The starting design, an 80-residue minibinder, laid its β-sheet against the strands and loops of a carboxypeptidase regulatory-like domain-containing protein from Alphaproteobacteria.

Target: MMPSRARSTAAIGLLLLSAATPALAQNNPIPNIDILLQKPPGGSALVVGETGRDGWFRDPIPVEAGEYQVAAACPPRRQCPAFRMAEVLVNGRVIGPDARGRFVFLVGSGIGQVRLEARVLSQPVSIPR

Starting binder: MKKSLKGDEPWRAKDIETGEEITIYVWRLNDDEFVIYVEEYDEEGGEPVDSKVAFADKYEDDILTFEFDGKEYEARLSDQ

In silico complex, binder last:
């Protein structure tokens, strides 16, 4: 077995690169990214707003009972940097991604709206060697 | 090998019942899910206006299938 664990030798290089890489690979907020709400299964998607200069979308949105997915997409005809949904909160509660990377939340009966907060950051670039 | 779809190029989608064609932009959310921006024009077919969105999770053999405006559409996402 070739030690892919030449990580010890690569660790010296990785340590220097890791220290420099986190400092160089900043997660920048990305403005003007569409935030969408979709009600499964196969329901319509709705653009509920776009991120601001700090990369956040924050607004109350009307909802019915059911399961929802929050997503971020680049508006058409634009070139967006690689990005990811970094944080999602519903009524102040952090929603983590599921096993497929989706941000899903459930709304109970009688809830008419939720406060949705979603943040979009640039995707860190991995430099393969 | 997953096709990368970043919303920067147009595709033609066809209503499976009538053959009506529309122009879409496709953003791939993950391996299985897509956001479809449907390009709309004013009544005279002039400049594009606001896009409406649809969601798709049916993509097989380079064919994306989605529902929009009560109709079912297919788009072939290959440059053949």
């Amino acid at each position: 077995m070739m030690p892919s664990r030449a990580r010890s030798t690569a660790a010296i290089g990785l340590l220097l690169l890791s220290a420099a890489t986190p400092a160089l690979a900043q997660n920048n907020p990305i403005p003007n990214i569409d935030i969408l709400l979709q009600k499964p299964p196969g329901g319509s998607a709705l653009v509920v707003g776009e991120t601001g200069r700090d990369g956040w979308f924050r607004d109350p949105i009307p909802v019915e009972a059911g399961e929802y997915q929050v997503a971020a997409a680049c508006p058409p005809r634009r070139q967006c940097p690689a990005f990811r949904m970094a944080e999602v909160l519903v009524n102040g509660r952090v929603i983590g991604p599921d096993a497929r990377g989706r941000f899903v939340f459930l709304v109970g009966s009688g809830i008419g709206q939720v406060r949705l907060e979603a943040r979009v950051l640039s995707q860190p670039v991995s430099i393969p060697r | 090998m997953k096709k990368s779809l970043k919303g920067d190029e147009p595709w033609r989608a066809k209503d499976i019942e009538t053959g009506e064609e529309i122009t879409i932009y496709v953003w791939r959310l993950n391996d299985d899910e897509f956001v479809i921006y449907v390009e709309e024009y004013d009544e005279e077919g002039g400049e594009p206006v606001d896009s409406k969105v649809a969601f798709a999770d049916k993509y097989e053999d380079d064919i994306l299938t989605f529902e929009f405006d009560g109709k079912e559409y297919e788009a072939r996402l290959s440059d053949q």

All structures and binding outcomes here were computed, not measured.

At the centre, binder Trp27, Leu29, Val35 and Val53 covered a largely apolar surface that included target Leu36, Ala45, Ala71 and Ala73. Binder Tyr37 hydrogen-bonded to target Asp34 and leaned on the Cys74–Pro76 stretch, while binder Gly7, Tyr25 and Glu39 held target Arg77. Elsewhere, binder Glu33 met target Gln69 and Arg102, and binder Phe55 rested on target Gln38. Each trial mutated the best binder so far, called the reference.

Trial 1, p.Tyr37Phe + p.Glu39Tyr, altered the partners of target Asp34 and Arg77. Predicted affinity decreased sharply, and no reliable pose emerged. Phenylalanine lacks the hydroxyl for the hydrogen bond and tyrosine lacks the charge for the salt bridge, so either loss could have mattered.

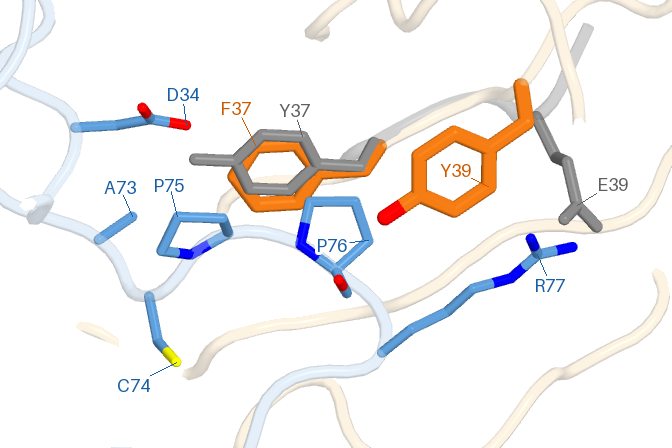
The p.Tyr37Phe + p.Glu39Tyr variant laid onto the earlier pose, with old side chains gray, new ones orange and target residues, including Asp34, Pro76 and Arg77, blue. Only one of the repeated predictions is pictured each time, with dashes for its possible hydrogen bonds; the text follows the consensus of the predictions, so the two can differ.

In trial 2, p.Val35Glu + p.Glu39Asp replaced the valine against target Leu36 and Ala73 and shortened the acid paired with Arg77. Predicted affinity decreased greatly, leaving the binding mode uncertain. A carboxylate on that apolar surface was probably costly to desolvate, and aspartate may have reached the arginine poorly.

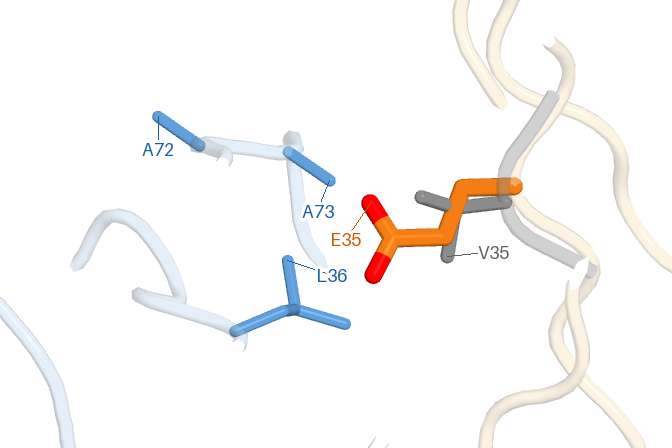
The p.Val35Glu mutation laid onto the earlier pose, beside target Leu36, Ala72 and Ala73.

Trial 3 was p.Tyr25Phe + p.Trp27Asn. The tyrosine had lain on target Pro76 and hydrogen-bonded to Arg77; the tryptophan had covered target Ala73, Cys74 and Phe83 and bonded to the Ala72 backbone. Predicted affinity increased, making this the reference. Binder Phe25 kept the packing, Asn27 hydrogen-bonded to the target's Cys74 backbone, and binder Phe55 gained target Ala45. The smaller amide may have let the sheets settle together, though neither mutation was tested alone.

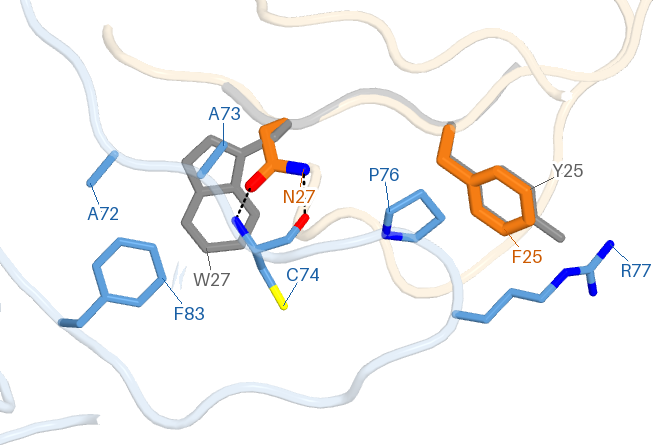
The p.Tyr25Phe + p.Trp27Asn sites with target Ala73, Cys74, Pro76, Arg77 and Phe83.

Trial 4, p.Phe25Trp + p.Tyr37Met, changed both rings on target Pro76, the second also bonded to Asp34. The result was a decrease in predicted affinity. Binder Trp25 kept the same partners, but Met37 lost target Asp34 and Ala73, plausibly the greater cost.

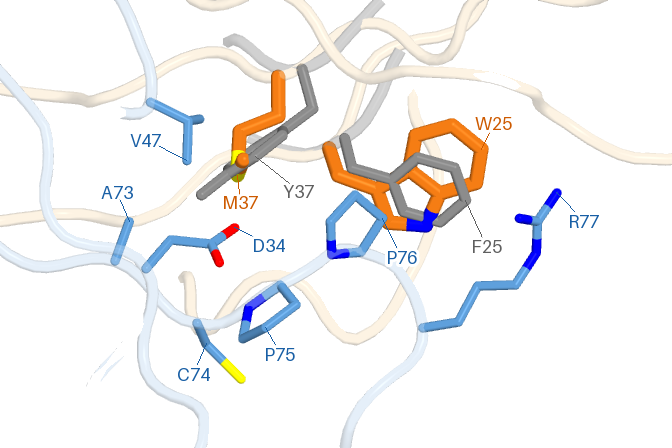
The p.Phe25Trp + p.Tyr37Met sites with target Asp34, Ala73, Pro76 and Arg77.

For trial 5, p.Lys6Asn + p.Ala54Val replaced a loop lysine that grazed target Cys74 and Arg78 and a strand alanine with no lasting contact. Predicted affinity increased greatly, and both mutations were carried forward. Binder Val54 now touched target Gly43, binder Phe55 reached target Gln69, and the asparagine only brushed Cys74. Valine may have steadied the strand, and removing a positive charge near an arginine may also have helped.

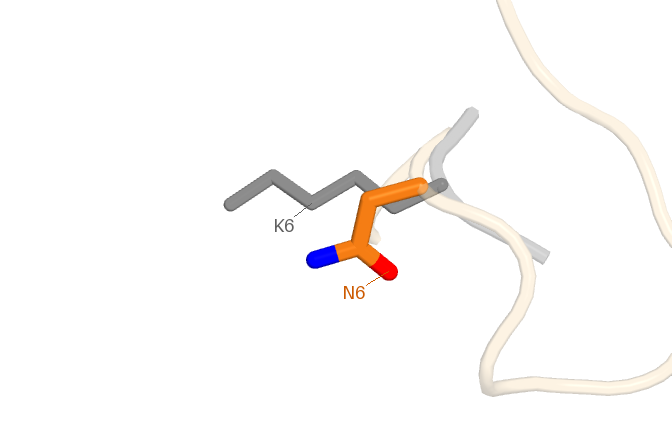
The p.Lys6Asn site, with no target residue close enough to be drawn.

Trial 6, p.Phe25Ala + p.Asn30Glu, changed the ring on target Pro76 and Arg77 and an asparagine skimming Arg100. Predicted affinity decreased steeply. The alanine reached only the proline, and the salt bridge to target Arg100 shifted from binder Asp32 to Asp31. Lost cover over target Arg77 seemed the likelier cause.

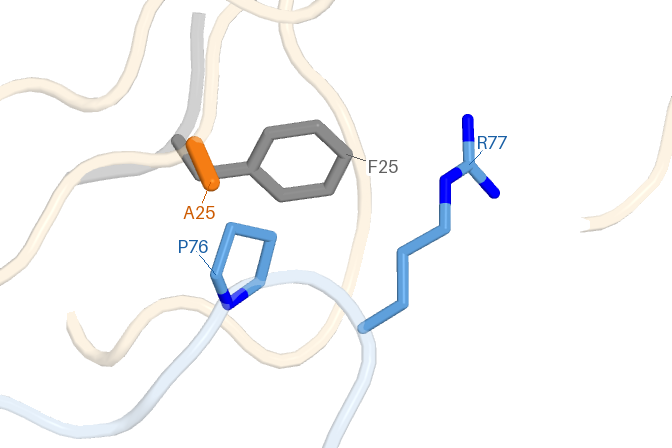
The p.Phe25Ala site beside target Pro76 and Arg77.

Trial 7 combined p.Tyr37His + p.Glu67Tyr. The tyrosine had engaged target Asp34, Ala73 and Pro76, whereas the glutamate had no stable partner. A large decrease in predicted affinity followed, and the binder could not be placed with confidence. Histidine was perhaps too short to serve that site.

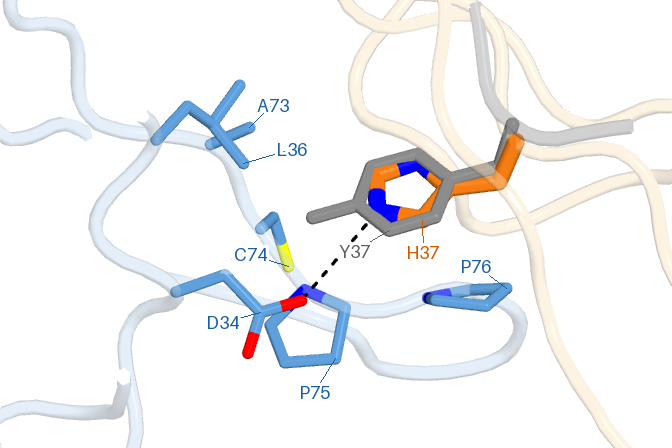
The p.Tyr37His site among target Asp34, Ala73 and Pro76.

In trial 8, p.Asn27Gly + p.Tyr37Asn altered the side chains bonded to the target's Cys74 backbone and Asp34. Predicted affinity decreased markedly, with no dependable pose. Shrinking both residues probably stripped away packing around target Ala73 as well as the hydrogen bonds.

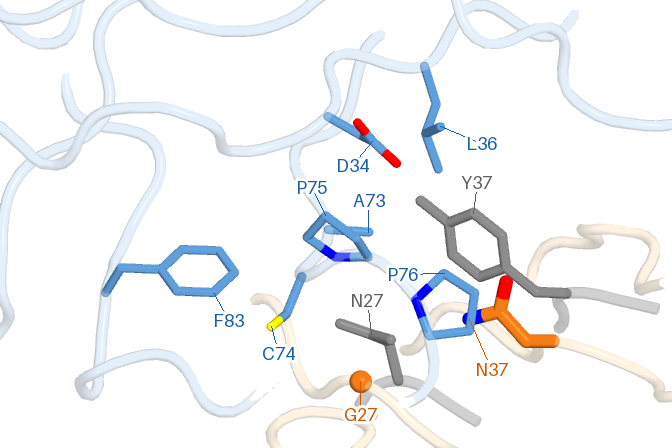
The p.Asn27Gly + p.Tyr37Asn sites with target Asp34, Ala73, Cys74 and Pro76.

Trial 9, p.Asp32Glu + p.Phe55Leu, changed the acid paired with target Arg100 and the ring spanning Gln38, Ala45 and Gln69. Predicted affinity decreased. The salt bridge survived, as did a backbone hydrogen bond to target Gly43, but leucine packed only against Gln38, suggesting that the ring's breadth was useful.

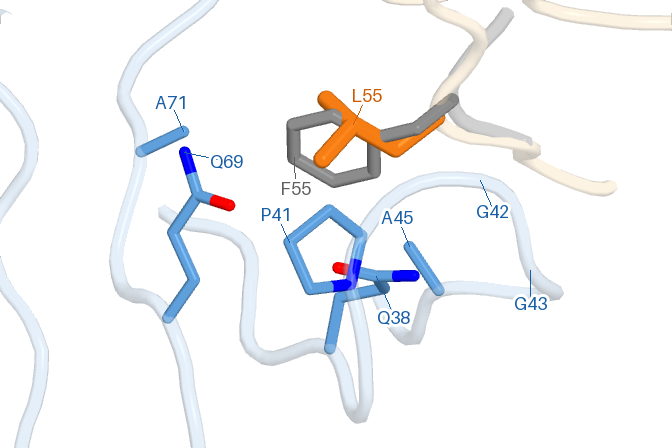
The p.Phe55Leu site with target Gln38, Gly43, Ala45 and Gln69.

Trial 10 introduced p.Glu33His + p.Val54Asn, where the glutamate had met target Gln69 and Arg102 and the valine Gly43. Predicted affinity decreased, although those contacts persisted and small ones were added elsewhere. The contacts did not explain this; a lost negative charge near the arginine or asparagine's weaker strand preference might have contributed.

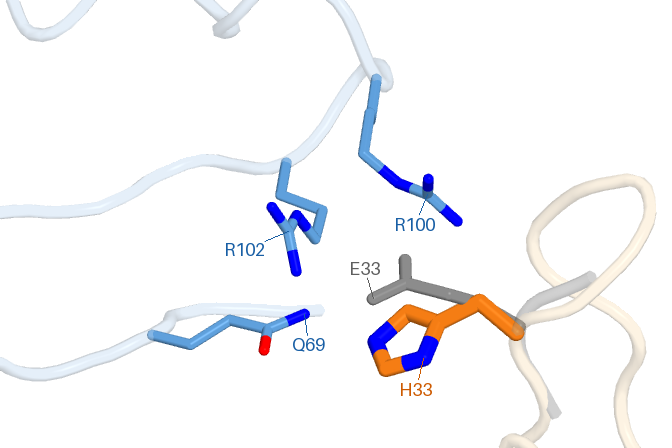
The p.Glu33His site with target Gln69, Arg100 and Arg102.

In trial 11, p.Asn27Phe + p.Tyr37His replaced the hydrogen-bonding partners of target Cys74 and Asp34. There was a large decrease in predicted affinity. The phenylalanine reached target Phe83 but could not bond to the backbone, and the histidine kept only Pro76. Extra apolar contact apparently did not make up for these losses.

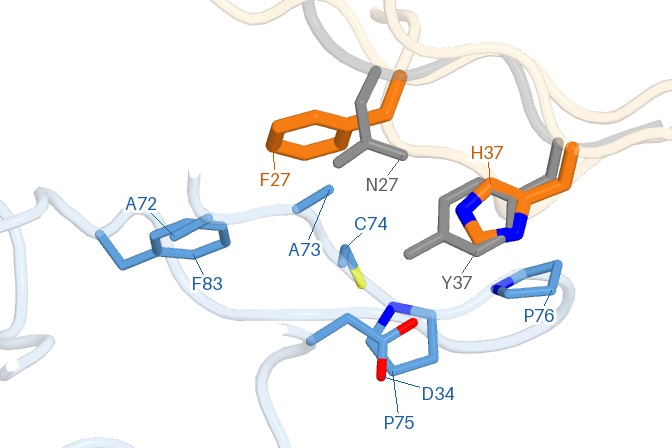
The p.Asn27Phe + p.Tyr37His sites with target Asp34, Cys74, Pro76 and Phe83.

Trial 12, p.Asp8Gln + p.Glu39Lys, changed one acid resting on target Gln79 and another paired with Arg77. Predicted affinity decreased. The glutamine retained its contact, but the lysine put a positive charge beside the arginine, probably turning attraction into repulsion.

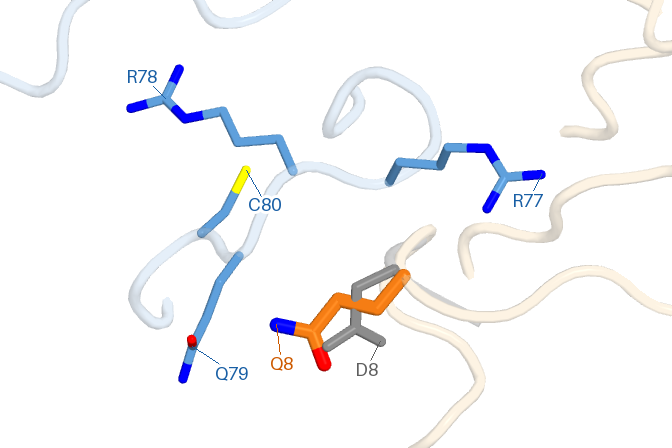
The p.Asp8Gln site beside target Arg77, Arg78 and Gln79.

Trial 13 brought p.Phe25Gln + p.Val53Tyr, at the ring on target Pro76 and Arg77 and the valine on Leu36 and Ala45. Predicted affinity decreased sharply. The tyrosine bonded to target Asp34, but the glutamine only skimmed its loop, and polar links to target Arg77, Arg100 and Gln69 disappeared elsewhere. Removing bulk at one site and adding it at another may have shifted the sheet.

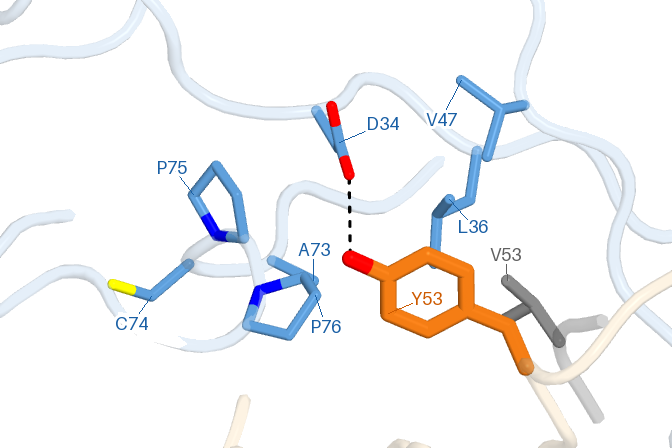
The p.Val53Tyr site with target Asp34, Leu36, Val47 and Ala73.

In trial 14, p.Phe25Ile + p.Phe55Thr exchanged the rings on the target's Pro76–Arg77 loop and its Gln38, Ala45 and Gln69 patch. Predicted affinity decreased greatly. The isoleucine kept its partners; the threonine added a hydrogen bond to the target's Gly43 backbone but lost Ala45 and Gln69. Short, branched side chains probably covered these surfaces less well than flat rings.

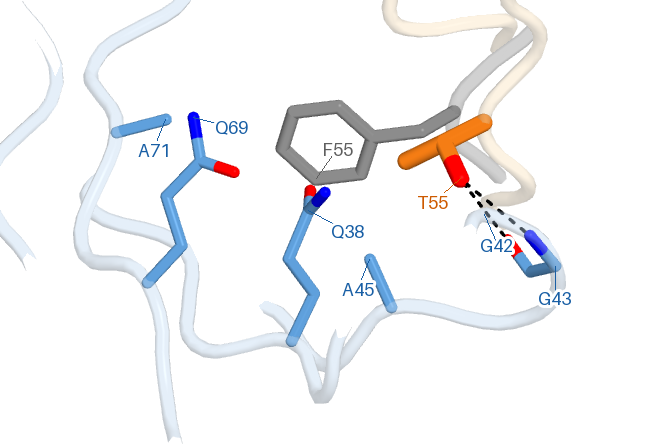
The p.Phe55Thr site with target Gln38, Gly43, Ala45 and Gln69.

Trial 15, p.Asn30Leu + p.Ser51Tyr, replaced an asparagine just within reach of target Arg100 and a serine without a persistent contact. Predicted affinity increased, and this variant became the reference. Binder Leu30 lay against target Gly101, and binder Tyr51 against target Pro76. Either or both may have helped by burying more surface while leaving existing contacts intact.

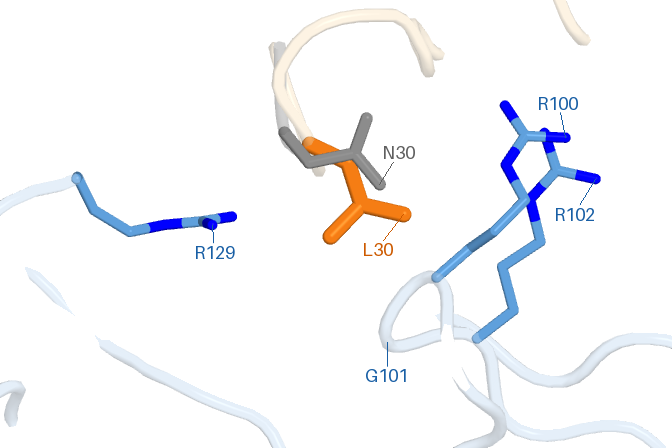
The p.Asn30Leu site with target Arg100, Gly101 and Arg102.

Trial 16, p.Asp8Glu + p.Arg28Gln, changed the acid on target Gln79 and an arginine with no regular target partner. Predicted affinity was essentially unchanged, so the reference stayed. The longer acid also touched target Arg78, apparently to little effect, and the glutamine remained uninvolved.

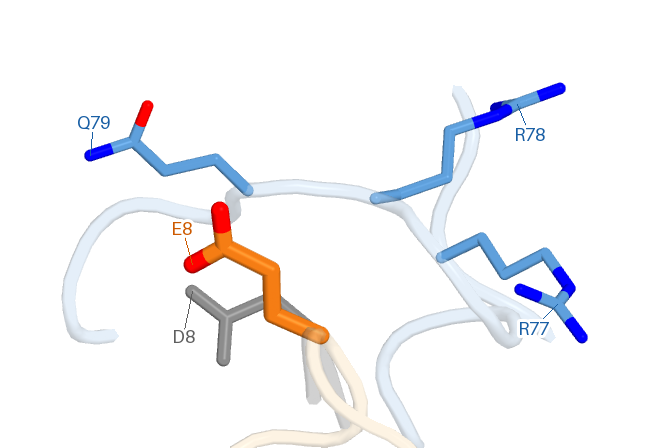
The p.Asp8Glu site beside target Arg77, Arg78 and Gln79.

In trial 17, p.Phe25Asn + p.Glu33Lys replaced the ring on target Pro76 and Arg77 and the acid linking Gln69 and Arg102. A steep decrease in predicted affinity resulted. The asparagine traded packing on target Arg77 for a bond to its backbone, while the lysine lost both hydrogen bond and salt bridge. Binder Asp32 also released target Arg100. Reduced packing and charge reversal probably both contributed.

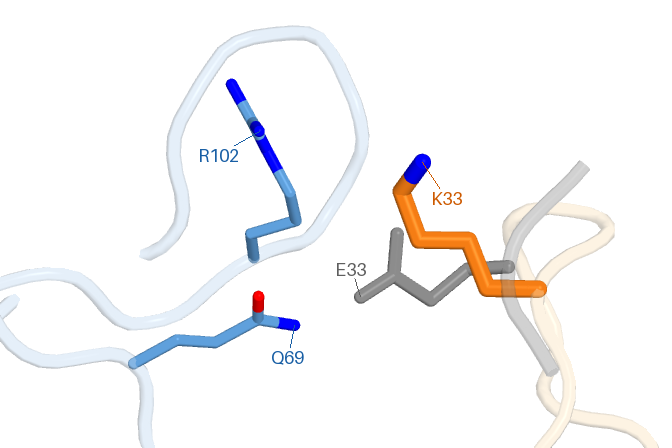
The p.Glu33Lys site with target Gln69 and Arg102.

Trial 18, p.Phe25His + p.Leu30Tyr, changed that same ring and the leucine on target Gly101. Predicted affinity decreased strongly. Although the tyrosine bonded to the target's Gly101 backbone and reached Arg102, the histidine lost Arg77, suggesting that a smaller, more polar ring suited that loop poorly.

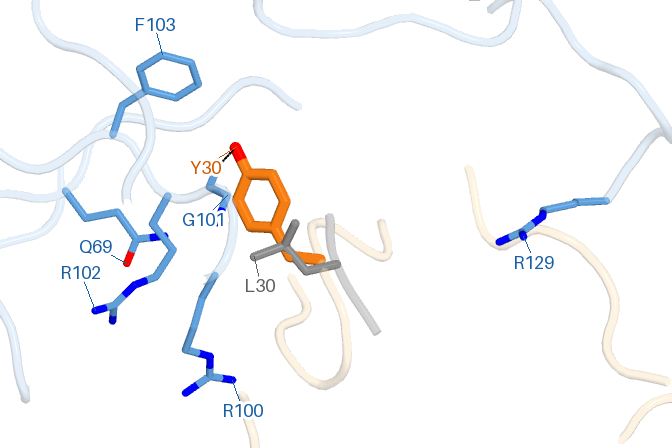
The p.Leu30Tyr site with target Arg100, Gly101 and Arg102.

Trial 19, p.Asp32Gln + p.Glu33Tyr, altered the acids paired with target Arg100 and Arg102. Predicted affinity decreased greatly, and no trustworthy pose was found. Neutralizing both probably removed the electrostatic match to this basic loop.

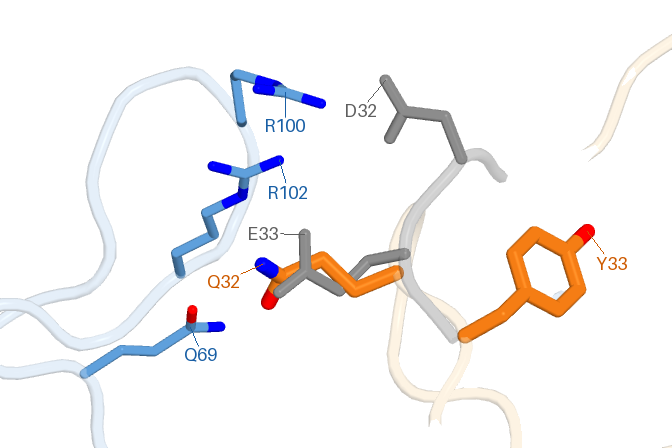
The p.Asp32Gln + p.Glu33Tyr variant laid onto the earlier pose, with target Gln69, Arg100 and Arg102.

The best design came from trial 15 and carried p.Lys6Asn + p.Tyr25Phe + p.Trp27Asn + p.Asn30Leu + p.Ser51Tyr + p.Ala54Val. Its interface was modelled confidently, and its predicted affinity had increased greatly over the start.

Final binder: MKKSLNGDEPWRAKDIETGEEITIFVNRLLDDEFVIYVEEYDEEGGEPVDYKVVFADKYEDDILTFEFDGKEYEARLSDQ

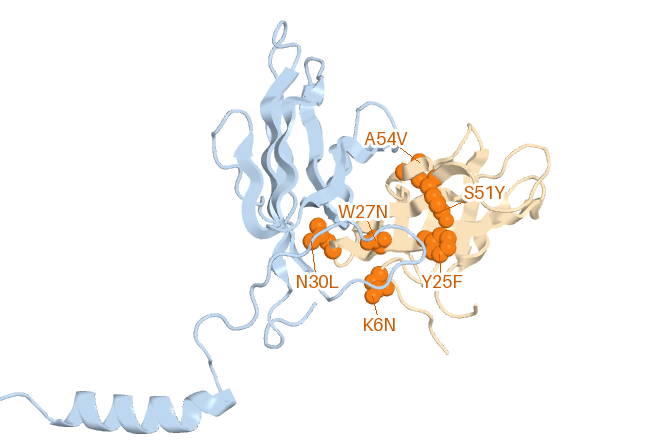
The final complex, with the target pale blue, the binder pale orange and side chains differing from the start as orange spheres.

Because mutations came in pairs, preferences at single positions remained inferences. The predictions favored aromatic binder residues around target Pro76: Phe25, Tyr51 and Tyr37, the last with a hydroxyl for target Asp34. They favored a small amide at binder position 27 for the target's Cys74 backbone, and compact apolar residues at binder positions 35 and 53 over target Leu36. Along the target's Gly43–Ala45 stretch, backbone pairing was accompanied by binder Val54 and a broad ring at 55, while binder Leu30 covered target Gly101. Acids at binder positions 32, 33 and 39 matched target Arg100, Arg102 and Arg77, respectively.

The predictions argued against neutralizing or reversing those acids, putting charge at binder position 35 or bulk at 53, and replacing binder Phe25, Tyr37 or Phe55. New contacts elsewhere repeatedly failed to rescue predicted affinity once those rings were gone.